The target is an ATP-cone domain-containing protein from Clostridium, possibly a single domain of it.

Target sequence: MKVIKRDGRIEEFVIDKVRTSLARTSDEAKNPLTDGDLKVIEERIMRDLMALKKDKIESRQIRDVILEKLNYCGFSGIARKYESRK

Starting minibinder: SLSERAKLKIKELVFKGENPDGKIDEEMLKEIEEISAEEALEIFYNRLKALYGDDFEGAAKSLKERLKRFGLSEEDIKEMLKFFEKKFKEQQ

This is the structural model for those sequences.
């Protein structure tokens, strides 16, 4: 799976970057995700991305999937903090 | 049965996670007054179920860790885990 950046560049999708960003964001929101939480949430995010059935996904769509999953699982504070980052 | 302190803490836990600064604000204080501890437990159960699905052991470990961080007694944690186990079995 590849990511289409806002400027049109195409990069490999790296799930570890998402996990690292979520862990850092959860600490900043003073609601740290446990190691179990991070493992499961990244698996669910990957599943949702694969369900789009695209070999190239816009970075904006990946962000939307992440925000949707965070809110769905009750991490709305983390989602707001994540959304405030660019 | 849960202590009155534990009931308040569970409500706070539900709404603390909605604030990006990890604080309880005036809007949340109003919401805390409006729900019961049982409603708060169900909200938290549904959030863990949404994340962990059928993995009760993973959900229970996450819950225990969060409740310890929030300062609940071992006894209150045990009672909350009983609630979660019951809800989990009812939905299989």
């Amino acid at each position: 799976m590849k990511v289409i950046k806002r400027d049109g560049r195409i990069e490999e999708f790296v799930i570890d970057k998402v996990r690292t960003s979520l862990a850092r964001t959860s600490d900043e929101a003073k609601n740290p995700l446990t190691d179990g939480d991070l493992k499961v949430i990244e698996e669910r995010i990957m599943r949702d991305l694969m369900a789009l059935k695209k070999d190239k996904i816009e970075s904006r769509q990946i962000r939307d999937v992440i925000l949707e999953k965070l809110n769905y699982c009750g991490f709305s504070g983390i989602a707001r903090k994540y959304e405030s980052r660019k | 049965s849960l202590s009155e302190r534990a009931k308040l803490k569970i409500k706070e836990l539900v709404f603390k996670g909605e604030n990006p600064d990890g604080k309880i604000d005036e809007e949340m204080l109003k919401e805390i007054e409006e729900i019961s501890a049982e409603e708060a437990l169900e909200i938290f159960y549904n959030r863990l179920k949404a994340l962990y699905g059928d993995d009760f052991e993973g959900a229970a470990k996450s819950l225990k860790e969060r409740l310890k961080r929030f300062g609940l007694s071992e006894e209150d944690i045990k009672e909350m885990l009983k609630f979660f186990e019951k809800k989990f079995k009812e939905q299989q």

Every structure and binding outcome here is computed, and none has been measured.

## Trial 1: K16R and A50V

Binder K16, in helix 1, only grazes target K30, while A50, in helix 3, rests against target Y72 and C73. Applied to the starting design, the pair is predicted to be binding-neutral and is not kept.

R16 stays as peripheral as the lysine. V50 keeps both contacts and adds a backbone hydrogen bond to target R44, while binder P20 loses touch with target G77. There seems to be room for valine, but little to gain from it.

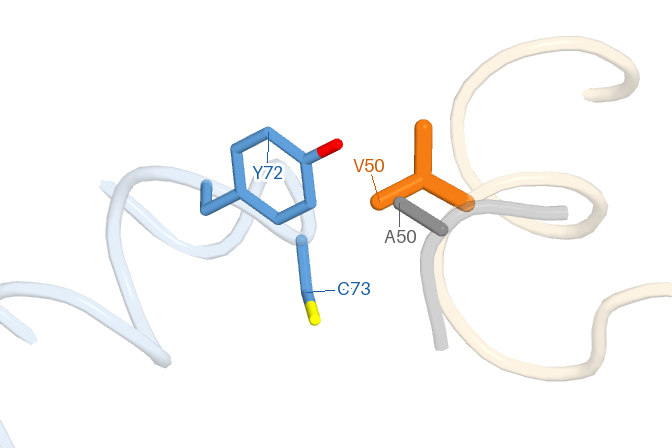
A50V beside target Y72 and C73, with the old side chain in gray, the new one in orange and target residues in blue. These views use one predicted model apiece and draw its polar contacts as dashes; the discussion ignores those that don't recur across predictions.

## Trial 2: E18L and R66M

Binder E18, in helix 1, hydrogen-bonds through its backbone to target R80. R66, in helix 4, forms a salt bridge with target D37, hydrogen-bonds to N31 and lies against F75. The predicted call is reduced binding, so both swaps are dropped.

The model cannot place this variant reliably. Methionine cannot make a salt bridge, which is a plausible cause, though E18L may contribute.

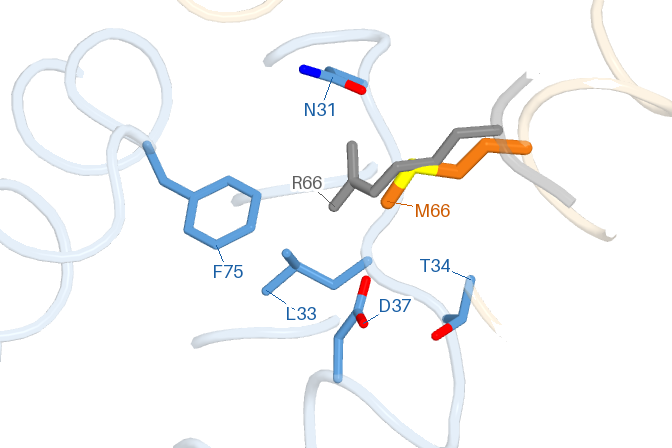
R66M with target N31, T34, D37 and F75.

## Trial 3: D21E and A50F

Binder D21, in the loop after helix 1, pairs with target K81, and A50 touches target Y72 and C73. Against the starting design, this variant likely loses on binding by a wide margin.

No dependable pose emerges. Glutamate preserves the charge, so the more drastic change is phenylalanine, whose ring may not fit where a methyl group sat. The pairing leaves that unconfirmed.

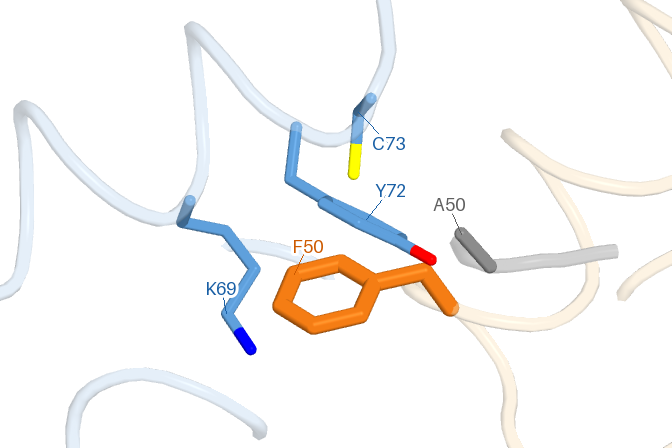
A50F with target K69, Y72 and C73.

## Trial 4: E18V and G22A

Binder E18 has its backbone bond to target R80, and loop residue G22 brushes target A29 and K30. On this prediction, the swaps would make binding much weaker.

The binder's placement is again uncertain. Valine's branched side chain is a poor helix former, and alanine restricts a loop that glycine leaves flexible. Either could disturb this stretch of backbone.

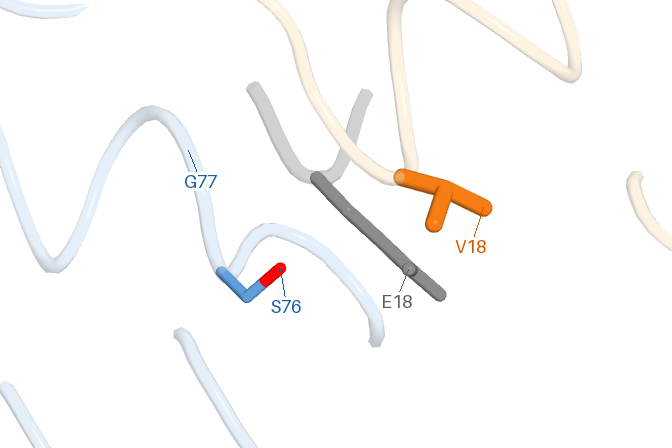
E18V with target S76 and G77.

## Trial 5: R47V and G53T

Binder R47, in helix 3, lies across target C73 and G74. G53, in the following loop, makes marginal contact with target R44. In summary, the prediction is a neutral change, and the starting design stays.

V47 meets target F75 instead, and T53 remains marginal. Small gains and losses elsewhere appear to cancel, and the arginine's charge does not look essential.

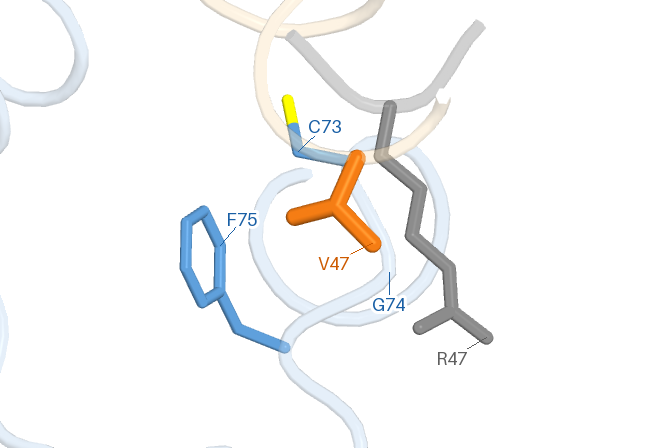
R47V with target C73, G74 and F75.

## Trial 6: G17A

Binder G17, near the end of helix 1, shares a backbone-to-backbone hydrogen bond with target G77. Applied to the starting design, G17A is predicted to favor binding strongly, and it becomes the best design so far.

A17 keeps that bond. Binder K16 and Y52 gain hydrogen bonds to the backbones of target K30 and G36, respectively, and binder R69 settles against target P32, although binder P20 leaves G77. Alanine favors a helix more than glycine does, so it probably steadies this segment while adding very little bulk.

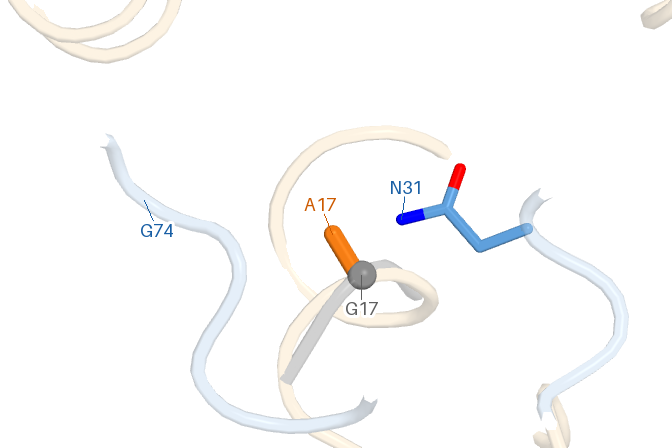
G17A with target N31 and G74.

## Trial 7: R66H

In the G17A design, binder R66 bridges to target D37 and leans on F75. The computed call for histidine is reduced binding, so arginine stays.

H66 touches target T34 and hydrogen-bonds to D37, but the salt bridge and the F75 contact disappear. Binder K16, D21 and G22 also lose their links to target K30, K81 and A29. Histidine is shorter and mostly uncharged, so, like methionine, it probably cannot replace arginine's combination of reach and charge.

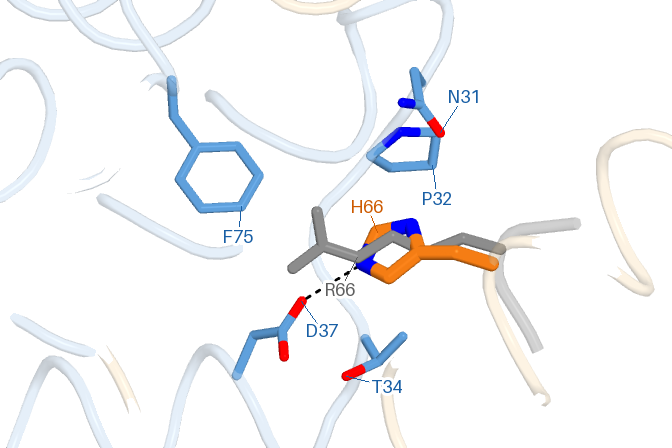
R66H with target N31, P32, T34, D37 and F75.

## Trial 8: A17T

Binder A17 holds the backbone bond to target G77. Against the best design so far, A17T likely loses heavily on binding and is set aside.

T17 hydrogen-bonds to target N31 but gives up G77, and binder K16 and G22 lose their bonds to the backbones of target K30 and A29. A branched side chain seems to push this segment out of position, costing more than one new bond repays.

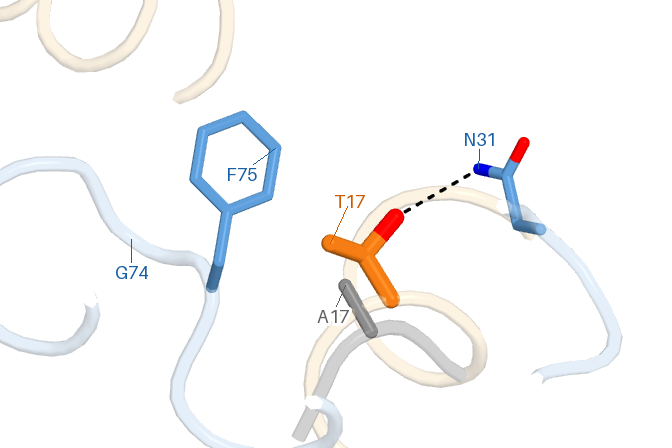
A17T with target N31, G74 and F75.

## Trial 9: K16R and L51Q

Binder K16 bonds to the backbone of target K30. L51, in helix 3, nestles among target D37, V40, I41, C73 and F75, and its backbone bonds to R44. On this prediction, the pair would make binding far weaker.

The model finds no convincing arrangement. K16R was part of a neutral pair in trial 1, so suspicion falls on L51Q, which would bury a polar amide in a largely hydrophobic pocket.

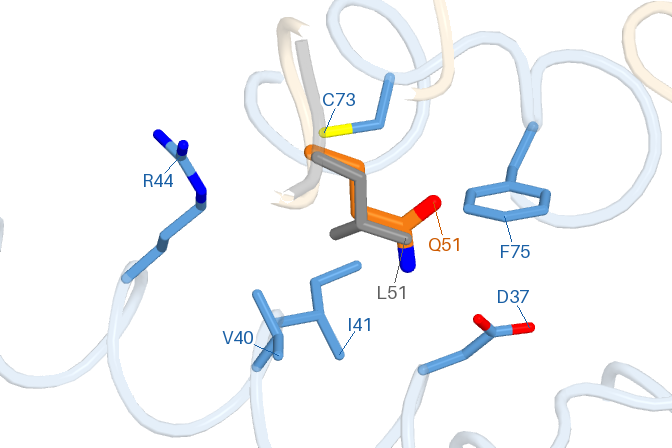
L51Q, laid onto the earlier design's pose, with target D37, V40, I41, R44, C73 and F75.

## Trial 10: L63A and L72V

Neither binder L63, in helix 4, nor binder L72, in a loop, touches the target consistently. The predicted summary is a large improvement, and both swaps join G17A in the best design so far.

The new residues also lack steady target contacts, so the interface does not explain the gain. Smaller side chains might let the binder's helices settle differently, but neither swap can be credited alone.

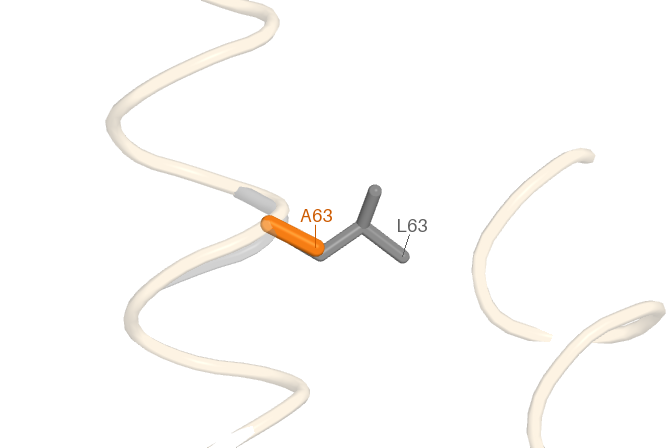
L63A, with no target residue close enough to be drawn.

## Trial 11: E18D and N19T

Binder E18 bonds through its backbone to target R80, and loop residue N19 skims target A29 and G77. Applied to the best design so far, the swaps are predicted to be binding-neutral and are not carried forward.

D18 keeps the R80 bond and adds one to target S76, while T19 makes only glancing contacts. Binder D21 loses its salt bridge to target K81, and Y52 no longer rests on target G36, which may offset the gain.

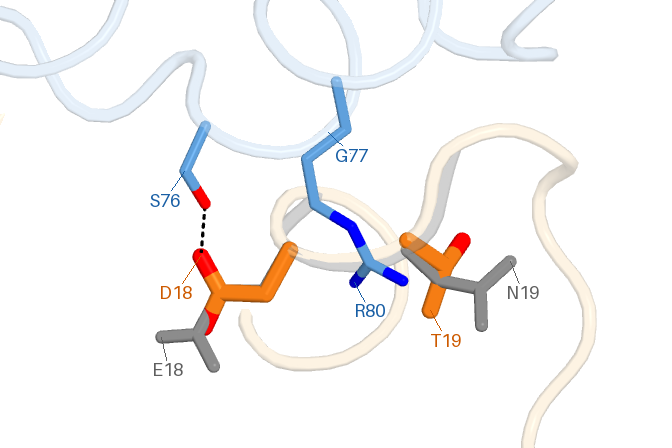
E18D and N19T with target S76, G77 and R80.

## Trial 12: K16L and N19H

Binder K16 bonds to the backbone of target K30, and N19 lightly meets target A29 and G77. The predicted call is no real effect on binding, so the design stays as it is.

L16 has no lasting contact, H19 stays at the fringe, and binder R69 stops leaning on target P32. The K30 bond therefore looks dispensable.

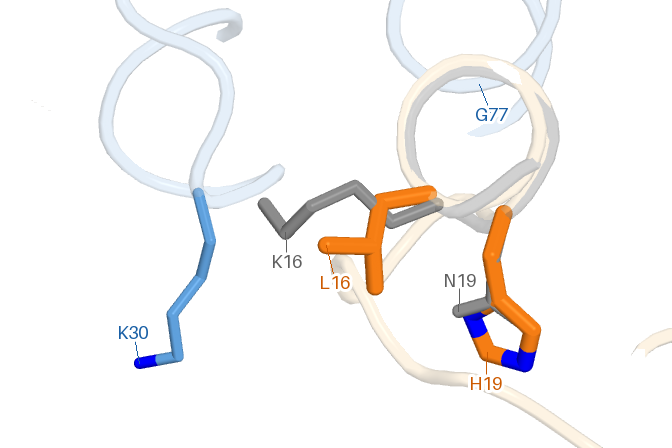
N19H and K16L with target K30 and G77.

## Trial 13: E18A and R69K

Binder E18 has its backbone bond to target R80. R69, in helix 4, lies against target P32 and hydrogen-bonds to its backbone. Against the best design so far, this pair likely loses badly on binding.

A18 only grazes target S76 and R80, and K69 has no steady contact. Lysine keeps the charge but lacks arginine's broad, flat hydrogen-bonding group, which may be what suits P32. With both positions losing their hold, the cost cannot be divided between them.

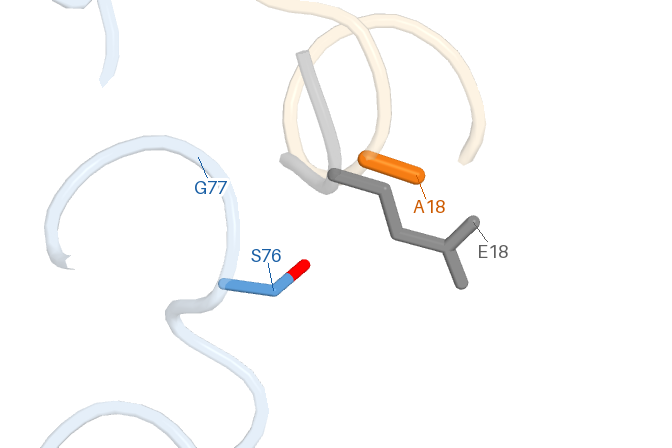
E18A with target S76 and G77.

## Trial 14: E18I and E65Q

Binder E18 again starts with its bond to target R80, and E65, in helix 4, rests on target T34. On this prediction, the swaps would make binding weaker, and they are dropped.

I18 keeps the R80 bond and adds a backbone bond to target G77, and Q65 still touches T34, so the contacts do not explain the decline. Both swaps remove a negative charge, which may matter near basic target residues such as R80.

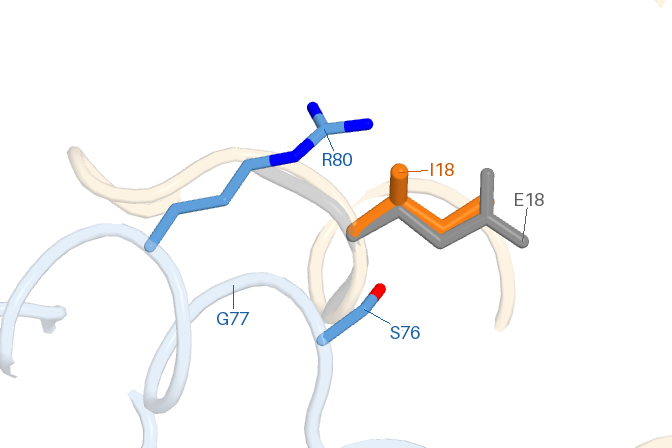
E18I with target S76, G77 and R80.

## Trial 15: A17S and D21E

Binder A17 bonds to the backbone of target G77, and D21 pairs with target K81. In summary, the pair is a predicted setback and is not kept.

Both interactions survive, leaving no obvious cause among the contacts. Serine is a weaker helix former than alanine, and glutamate's extra length adds flexibility to the salt bridge. Either could be responsible.

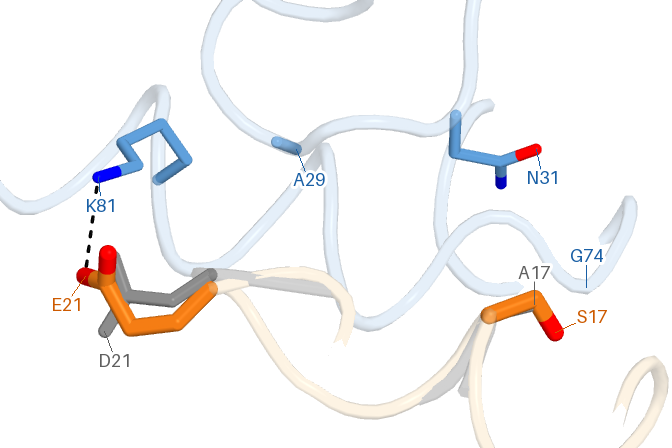
A17S and D21E with target A29, N31, G74 and K81.

## Trial 16: A50P

Binder A50 sits against target Y72. Applied to the best design so far, A50P is predicted to disfavor binding strongly, so alanine stays.

P50 still touches Y72. Proline lacks a backbone amide hydrogen, however, and probably distorts helix 3 right beside binder L51 and Y52.

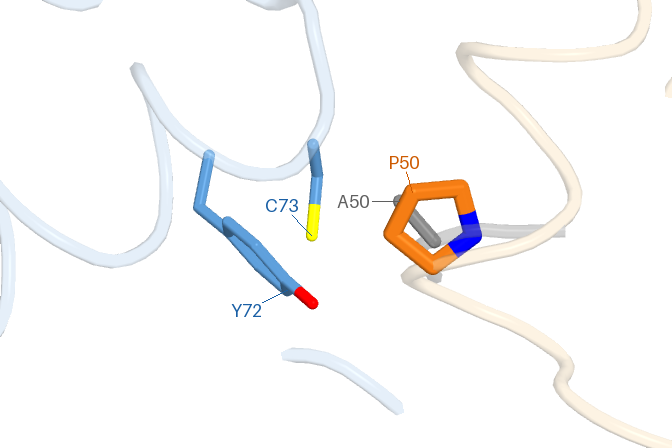
A50P with target Y72 and C73.

## What the predictions favor

The best design overall comes from trial 10 and carries G17A, L63A and L72V. It has a confidently modelled interface and is predicted to bind far better than the start.

Final sequence: SLSERAKLKIKELVFKAENPDGKIDEEMLKEIEEISAEEALEIFYNRLKALYGDDFEGAAKSAKERLKRFGVSEEDIKEMLKFFEKKFKEQQ

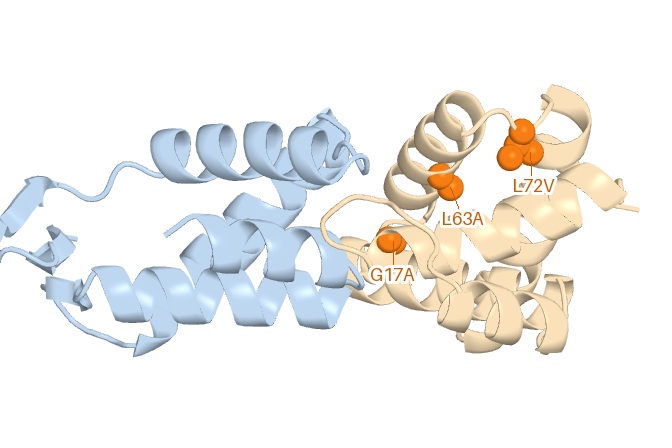
The whole final complex, with the target in pale blue, the binder in pale orange and the side chains that differ from the start as orange spheres.

The predictions favor a hydrophobic anchor, binder L51, among target V40, I41, C73 and F75, with a small residue beside it at binder position 50. Target D37 is the polar hub, taking hydrogen bonds from binder Y52 and S62, neither of which was varied, and a salt bridge from R66. Arginine looks preferable both at 66 and at 69, which meets target P32.

Along the binder's helix 1 and the following loop, the modelled interface relies on backbone bonds to target G77, R80 and A29, plus the bridge from binder D21 to target K81. Alanine suits position 17 best of the residues tried. An acidic residue appears to suit 18, although every swap there came with another. Binder positions 16, 19, 47 and 53 look tolerant, and the smaller pair at 63 and 72 helps without steady target contact.

The predictions argue against threonine at binder position 17, proline at 50 and histidine at 66. Less certainly, because the evidence comes from paired swaps, they also disfavor a large ring at 50, a polar residue at 51 and a nonpolar one at 18.